# Minibinder design review: Rhodovulum sulfidophilum RsmG

Target, the 16S rRNA (guanine(527)-N(7))-methyltransferase RsmG: SWVDLGSGGGFPGLVIAIIAEEHAPNLRVTLIESDQRKATFLWTVARELGLRRVEVIDARIEAADPQEADLLSARALAPLDRLLGFAERHLSPGGVALFPKGARYADEVNRALASWRFEVQNHPSKTDPQAVVLKLGGIARV

Starting binder, 71 residues: MEKTAEEKLAEAKEFLKKQLKKAYKKIKESSGGDPDFIEEAGELIEEAIEEIEEEDDFLKIILEEIEEAGQ

Co-folded model of the target and the binder:
Amino acid sequence: SWVDLGSGGGFPGLVIAIIAEEHAPNLRVTLIESDQRKATFLWTVARELGLRRVEVIDARIEAADPQEADLLSARALAPLDRLLGFAERHLSPGGVALFPKGARYADEVNRALASWRFEVQNHPSKTDPQAVVLKLGGIARV
Amino acid sequence: MEKTAEEKLAEAKEFLKKQLKKAYKKIKESSGGDPDFIEEAGELIEEAIEEIEEEDDFLKIILEEIEEAGQ
Repeated sequence: SWVDLGSGGGFPGLVIAIIAEEHAPNLRVTLIESDQRKATFLWTVARELGLRRVEVIDARIEAADPQEADLLSARALAPLDRLLGFAERHLSPGGVALFPKGARYADEVNRALASWRFEVQNHPSKTDPQAVVLKLGGIARV
Repeated sequence: MEKTAEEKLAEAKEFLKKQLKKAYKKIKESSGGDPDFIEEAGELIEEAIEEIEEEDDFLKIILEEIEEAGQ
């Protein structure tokens, strides 16, 4: 399963769901969005496209029931230490988190290591050399 | 000839844009559609399409993870 946090207007949450319907139809995709209008939009798109494995949770991330997901994503939502708390709640022990980050990602990683343990892979952007996608695993509190 | 990562990305972008435009068309065709909701949905879909065009590296990673999940 895949959970996208703060899905907003659908990137990456709806993107994941649309591609998964074609290429991984058994993959469950959960979108957590606390803004009721955006949540209604996400649900409506999923219904109109017949996305059978999609759930939209209209709630704050910290209030939604733990998802035990295999994959977790969040874009431009919070500093890394906050995102790690969300991952602790929603990601299964063997799961992987994907966080796009900007130029200060190294500082954020260093700060997070004060309270967190994790394995990290940096996937630098070819189009923005200051940007990166962080792929994290083994997330636990120190 | 094996498709390149850039060819797979381009195909995914076209598919995604088609699906989002299809959804918007269906939203406009809904009986009793709220004009304010239709306008907002259009703005959100346009924003999503822009992000699809601008986030090549993140989208590539998403495609890889979904392909692995489908195996």

The binder began with three helices against the target. The first lay over target I18, I19 and L49. The second ran past target F41 toward a glycine-rich loop ending in F11. The third reached target W2 and the strands bearing L98, P100 and V133.

All structures and outcomes here were computed, and none was confirmed by experiment. Each candidate was made from the baseline, the best design up to that point. Substitutions always refer to the binder, and target residues are labelled as such.

## The second helix and the pocket at target P100

The first candidate combined A41E, E51I, I52W and I66M. A41 had rested on target F41, E51 had paired with target R75, I52 had covered target F11 and V15, and I66 had sat among target W2, I16, I19 and A20. Next to the baseline, it was predicted to bind far worse. M66 extended to target L27, but I51 hardly reached target R75, and binder F37 lost its contacts. Larger residues at 41 and 52 may have displaced the second helix.

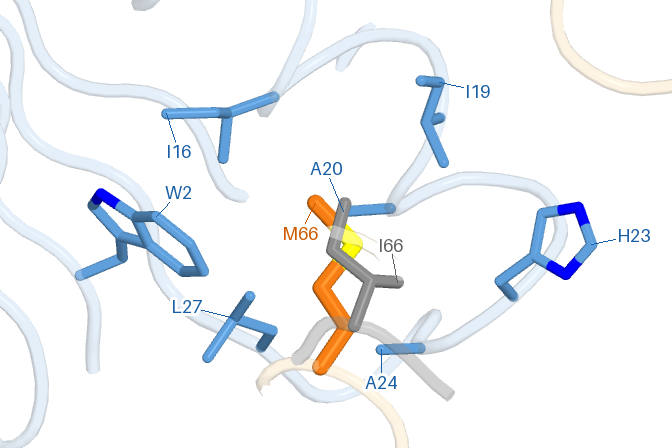
I66M near target W2, I16, I19 and L27, with the old side chain gray, the new one orange and target residues blue. Only one of the repeated predictions is pictured each time, with dashes for its possible hydrogen bonds; the text follows the consensus of the predictions, so the two can differ.

The next carried K22E, I45A and F58H. K22 had touched target L49, I45 had met target F41, and F58 had filled a pocket formed by target F11, P12, P100 and V133. Against the baseline, modelled binding was weaker. Binder E22 made no lasting contact, and A45 only grazed target F41. H58 kept the same neighbours, but its polar ring probably suited that greasy pocket less well.

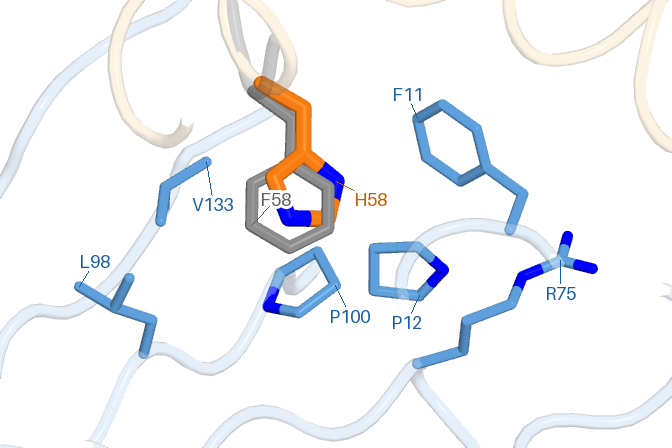
F58H with target F11, P12, P100 and V133.

F58Y, I61L, E65K and A69V came together. Beyond the F58 pocket, I61 had touched target L98, H123 and V133, E65 had formed a salt bridge with target K135, and A69 had met target L27. The set had a roughly neutral influence on predicted binding. Y58 hydrogen-bonded to the backbone of target A74 and L98, while L61 and V69 kept their partners. K65 put a positive charge beside target K135, so gains and losses may have cancelled.

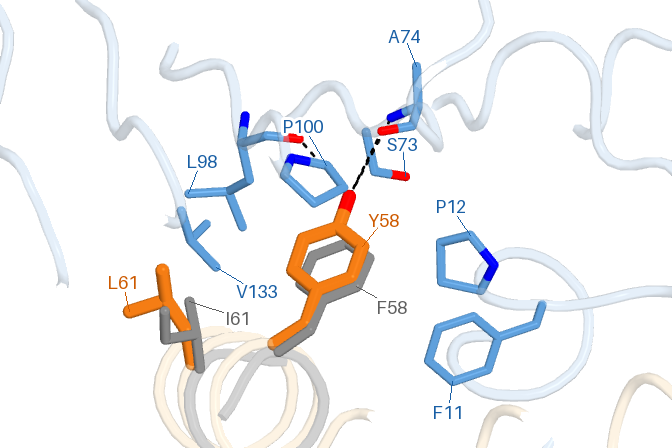
F58Y and I61L with target F11, A74, L98, P100 and V133.

## The glycine-rich loop and target R75

Another candidate made K22Q, A48S and E51L. K22 had leaned on target L49, A48 had just reached target G9, and E51 had touched target F11 while pairing with R75. Set against the baseline, its computed binding was superior, and all three substitutions were carried forward. S48 hydrogen-bonded to the backbone of target G9, and L51 lay against target F11 and R75, while Q22 had no stable partner. The new hydrogen bond and nonpolar cover plausibly outweighed the lost salt bridge, though no substitution was tested alone.

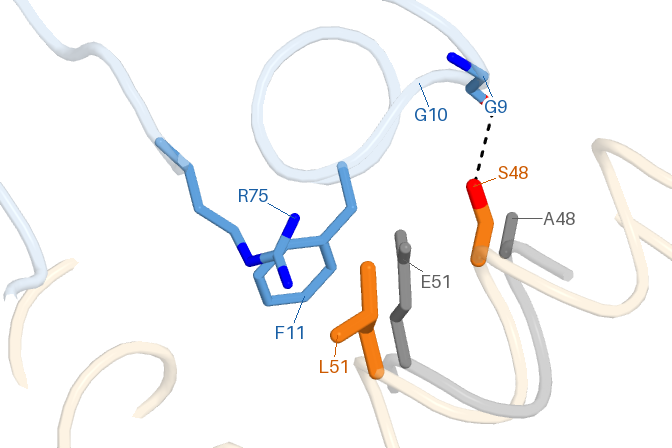
E51L and A48S with target G9, G10, F11 and R75.

L20K, L44S, I45K and F58W followed. L20 had touched target I18, L44 had spanned target G9, K38 and F41, I45 had also met target F41, and F58 had occupied its pocket. Introducing them was predicted to lower binding sharply. The binder could not be placed reliably, leaving no contacts to read. Charges on nonpolar patches and an oversized ring were both possible causes.

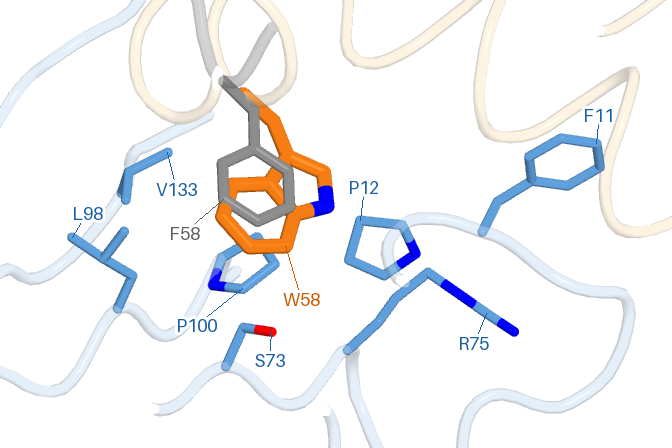
F58W with target F11, P12, P100 and V133.

Next came A41I, L51I, L59S and L63T. A41 had faced target F41, L51 had covered target F11 and R75, L59 had brushed target V15, and L63 had met target I19. This variant was expected to bind far worse than the baseline, and no dependable complex emerged. Crowding at 41 may have contributed, as may polar residues that helices accommodate less readily than leucine.

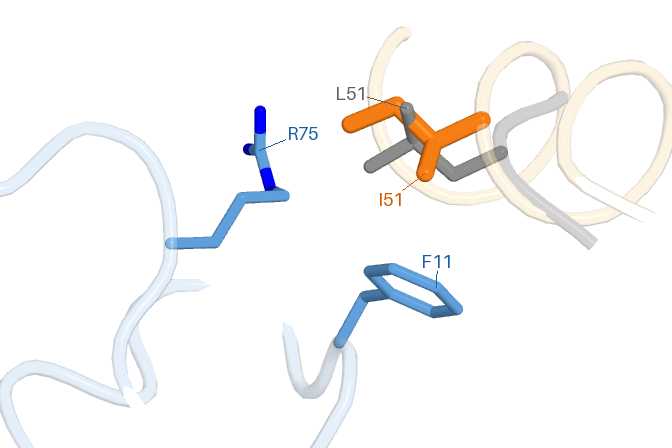
L51I with target F11 and R75.

## The third helix and target I18

K8L, L16V, I61V and A69I were tried together. K8 had lacked a partner, L16 had touched target V15, I18 and I19, I61 had rested on the target's strands, and A69 had met target L27. Predicted binding was about equivalent to the baseline's. Both valines kept their partners, and L8 stayed off the interface. I69 added target A24 and L71, but binder L63 lost target I19 and binder I66 lost target A20, suggesting an even trade.

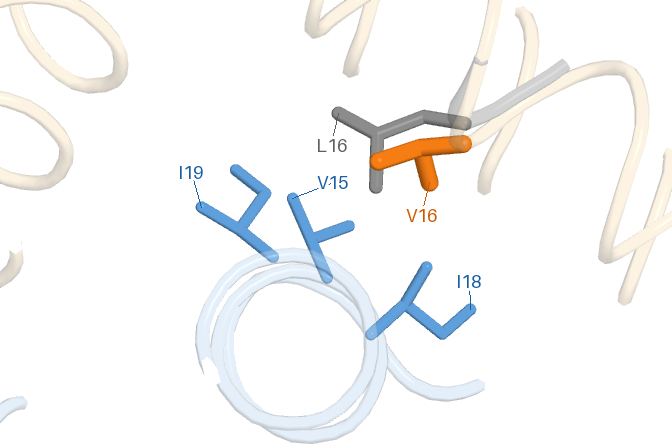
L16V with target V15, I18 and I19.

The following candidate paired I61V and A69I with S30N. S30, in a loop, had made no regular contact, while I61 and A69 had sat as before. These substitutions had little influence on modelled binding. N30 hydrogen-bonded to target E48, V61 kept its contacts and I69 again spread wider. A hydrogen bond at the rim, competing with water, was probably worth little.

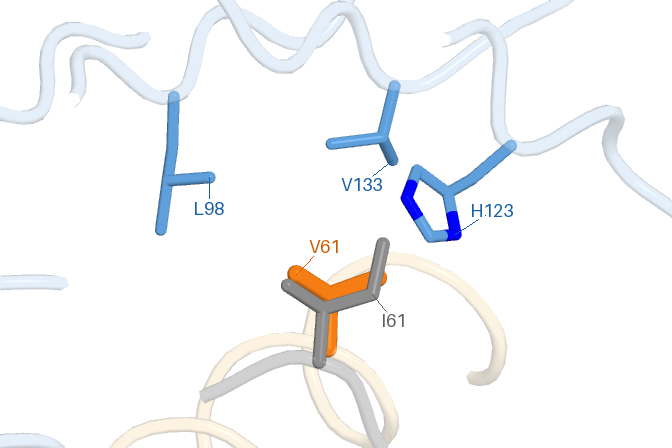
I61V with target L98, H123 and V133.

Q19F, F58Y and I62V formed the next set. Q19 had touched target I18, F58 its pocket, and I62 target W2 and I16. Computed binding proved inferior to the baseline's. F19 added target L49 and Y58 again bonded to the backbone of target L98, but V62 lost target I16. Since tyrosine had appeared in a neutral candidate, the shorter V62 or bulkier F19 seemed the likelier cause.

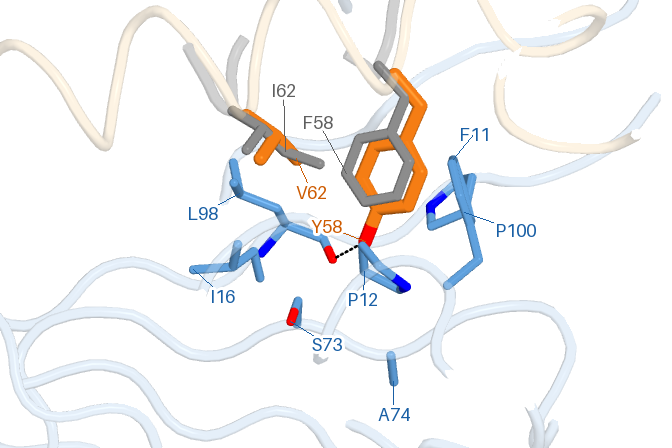
F58Y and I62V with target F11, P12, I16, L98 and P100.

## The target helix from R37 to L49

One candidate joined I27V, L51V and I52H. I27 had touched target T44, L51 target F11 and R75, and I52 target F11 and V15. Introducing these greatly lowered predicted binding. V27 only skimmed the target, V51 lost target R75, and H52 held no contact. Thinner nonpolar cover around target F11 was a likely reason.

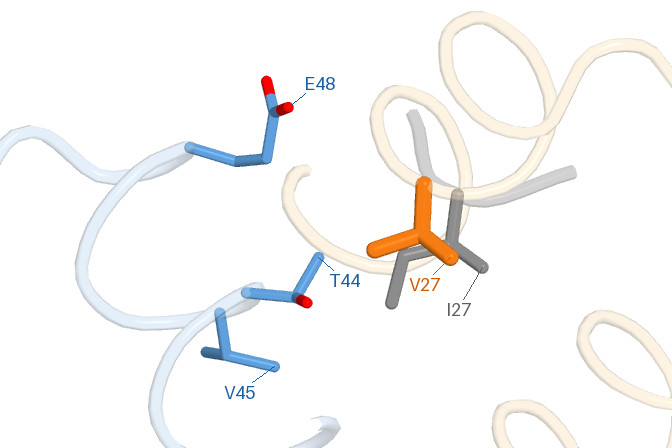
I27V with target T44, V45 and E48.

A23P, A41L, L51M and E65L came next. A23 had nestled against target V45 and L49, A41 against target F41 and L51 against target F11 and R75, while E65 had paired with target K135. The variant was modelled to bind far worse than the baseline. The new residues kept their nonpolar contacts, but the salt bridge disappeared and binder K26 let go of target E48. Proline may have distorted the first helix, and position 41 had again been enlarged.

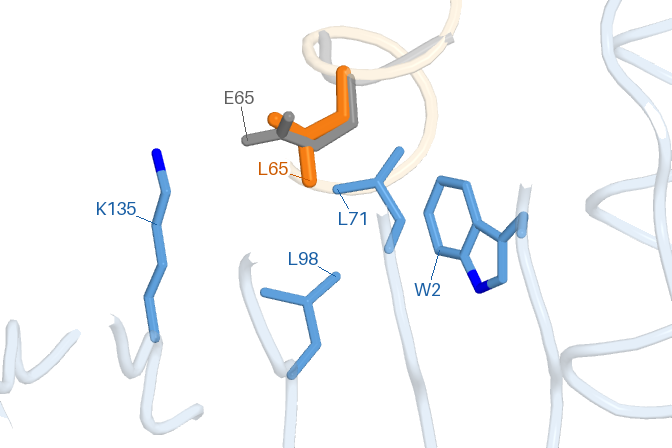
E65L with target W2, L71, L98 and K135.

Another set comprised L16F, A23L, K26N and F37H. L16 had covered target V15, I18 and I19, A23 had met target V45 and L49, K26 had bonded to the backbone of target E48, and F37 had lain across target T40, F41 and T44. Versus the baseline, predicted binding was much weaker. N26 and H37 found no partners, and binder Q19, L20 and I27 lost theirs. Extra bulk at 16 and 23 probably shifted the first helix.

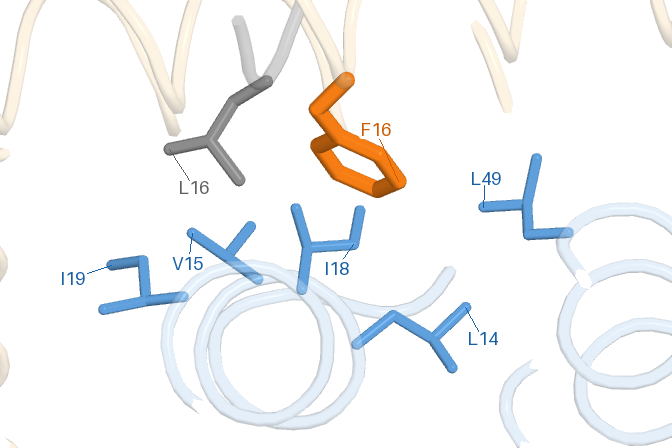
L16F with target L14, V15, I18 and I19.

L16N, A23D, D57V and F58Q altered both outer helices. L16, A23 and F58 had occupied nonpolar sites, and D57 had hydrogen-bonded to target S125 and the backbone of K126. The combination strongly disfavored binding in the prediction, and the binder's position was uncertain. Polar groups in greasy sites, with a valine unable to make aspartate's side-chain bonds, offered a reasonable explanation.

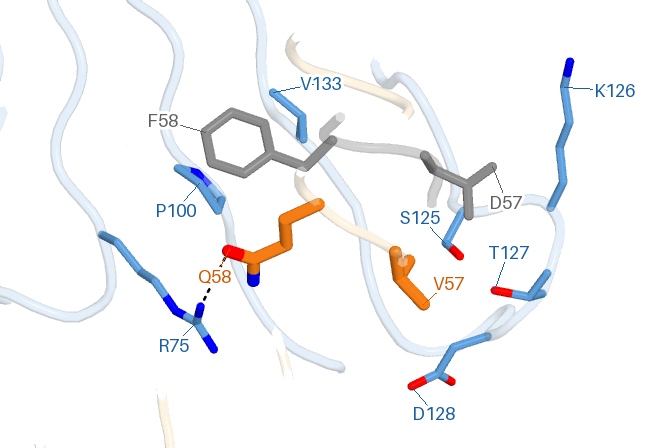
F58Q and D57V with target P100, S125, K126 and V133.

## The central groove and its charged borders

The next candidate held L20F, L44F, F58L and I66V. L20 had met target I18, L44 target G9, K38 and F41, F58 its pocket, and I66 the patch around target I16. Its computed binding was inferior to the baseline's. F20 gained target L14 and V15, and F44 exchanged target K38 for L42. L58 lost target P12 and V66 lost target I16, so underfilled pockets may have outweighed the added bulk elsewhere.

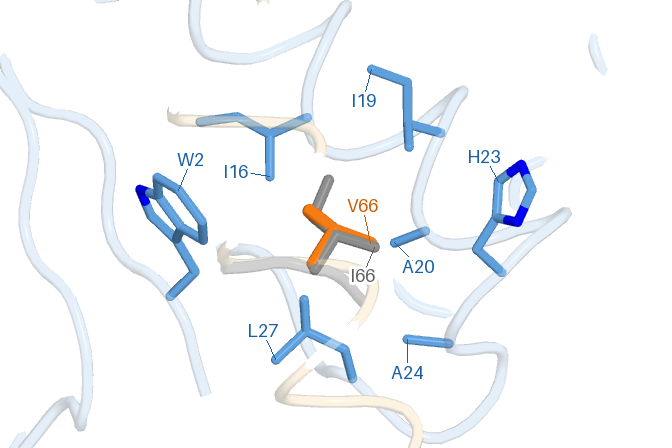
I66V with target W2, I16, I19 and A20.

Q19K, F37P, E40V and L51D followed. Q19 had touched target I18, F37 the surface around target F41, and L51 target F11 and R75, while E40 had paired with target R37. Introducing them lowered expected binding. K19 reached target L49, and both D51 and binder E55 formed salt bridges with target R75, but P37 and V40 made no sustained contact. The new pairs apparently could not repay those losses.

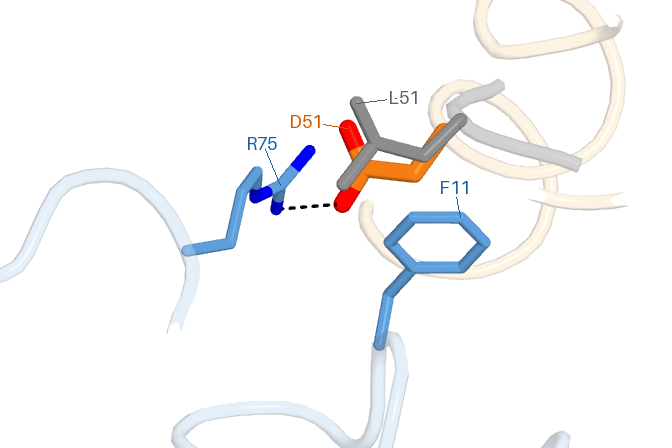
L51D with target F11 and R75.

K26R, L44K and E65Q were then combined. K26 had bonded to the backbone of target E48, L44 had spanned target G9, K38 and F41, and E65 had paired with target K135. The variant was predicted to bind about as well as the baseline. R26 kept the hydrogen bond, and K44 kept leucine's partners, presumably through its hydrocarbon stem. Q65 still touched target W2 and L71, suggesting that the salt bridge was dispensable.

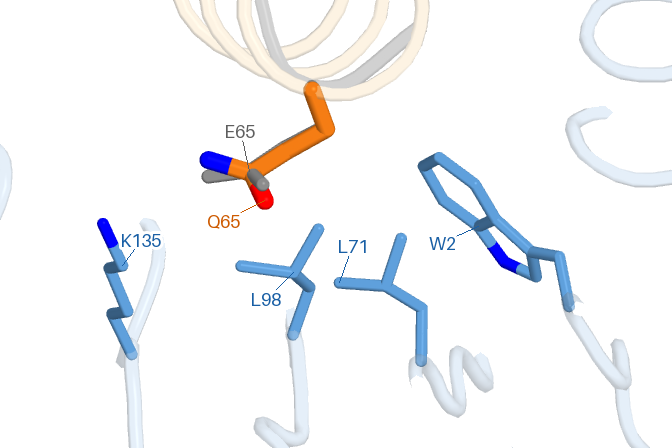
E65Q with target W2, L71, L98 and K135.

A further candidate brought together L16V, K26R, L44K and L63F. L16 and L63 had both touched target I19, K26 had held target E48, and L44 had adjoined target F41. Against the baseline, modelled binding was stronger, and all four substitutions were kept. V16, R26 and K44 retained their partners, while F63 added target H23. Binder E55 paired with target R75 and binder I62 reached target P12, though binder A69 lost target L27. The other three substitutions had appeared in neutral candidates, which pointed to the broader F63 ring without isolating it.

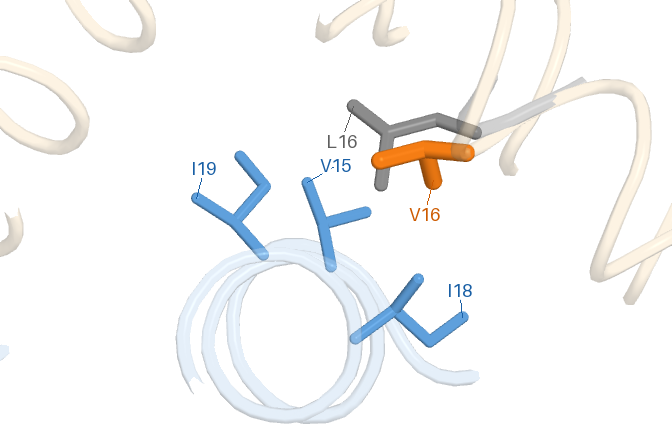
L16V with target V15, I18 and I19.

L20H, E55D and E65R were tried on that baseline. L20 had touched target I18, E55 had lain on target F11 and paired with R75, and E65 had paired with target K135. The set disfavored predicted binding. H20 and D55 made only glancing contacts, the bridge to target R75 was lost, and R65 placed like charge near target K135. Since lysine at 65 had been tolerated, the losses at 20 and 55 probably mattered more.

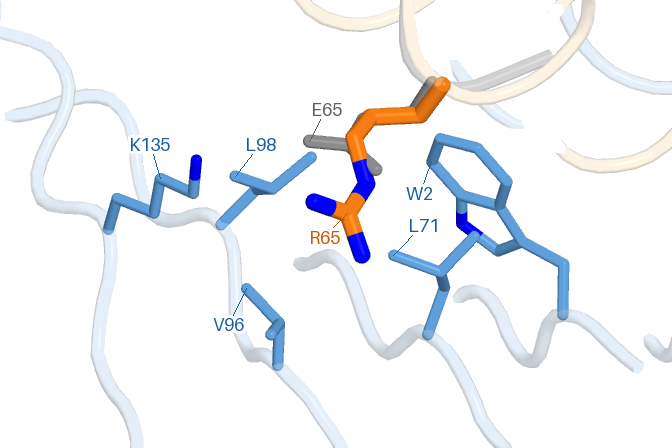
E65R with target W2, L71, L98 and K135.

## The whole interface

The best design carried L16V, K22Q, K26R, L44K, A48S, E51L and L63F. It was predicted to bind better than the start, with a confidently modelled interface.

Final binder: MEKTAEEKLAEAKEFVKKQLKQAYKRIKESSGGDPDFIEEAGEKIEESIELIEEEDDFLKIIFEEIEEAGQ

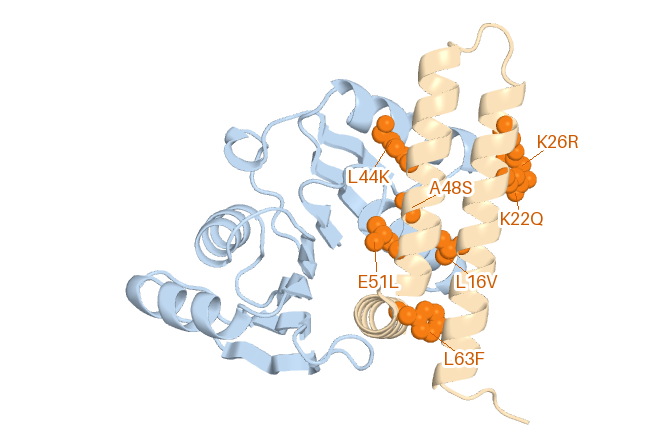
The final complex, with the target pale blue, the binder pale orange and side chains that differ from the start as orange spheres.

The predictions favored a largely nonpolar interface with closely matched side-chain sizes, although every lesson came from grouped substitutions. On the binder, they favored F58 in the pocket at target P12 and P100, with tyrosine sometimes tolerated, and L51 and I52 over target F11. F37 and I45 suited target F41, L20 suited target I18, and I62, F63 and I66 covered the stretch from target W2 to I19 and H23. Positions 16 and 61 accepted leucine or valine.

The favored polar contacts included S48 and R26 bonding to target backbone, D57 at target S125 and K126, and E55 beside target R75. Position 44 accepted leucine or lysine, and the salt bridge at 65 appeared optional.

The predictions argued against replacing the small alanines at 23 and 41, putting polar residues at 20, 52 or 58, shortening 62 or 66, or introducing helix prolines. Extra hydrogen bonds and salt bridges did not appear to make up for lost nonpolar fit.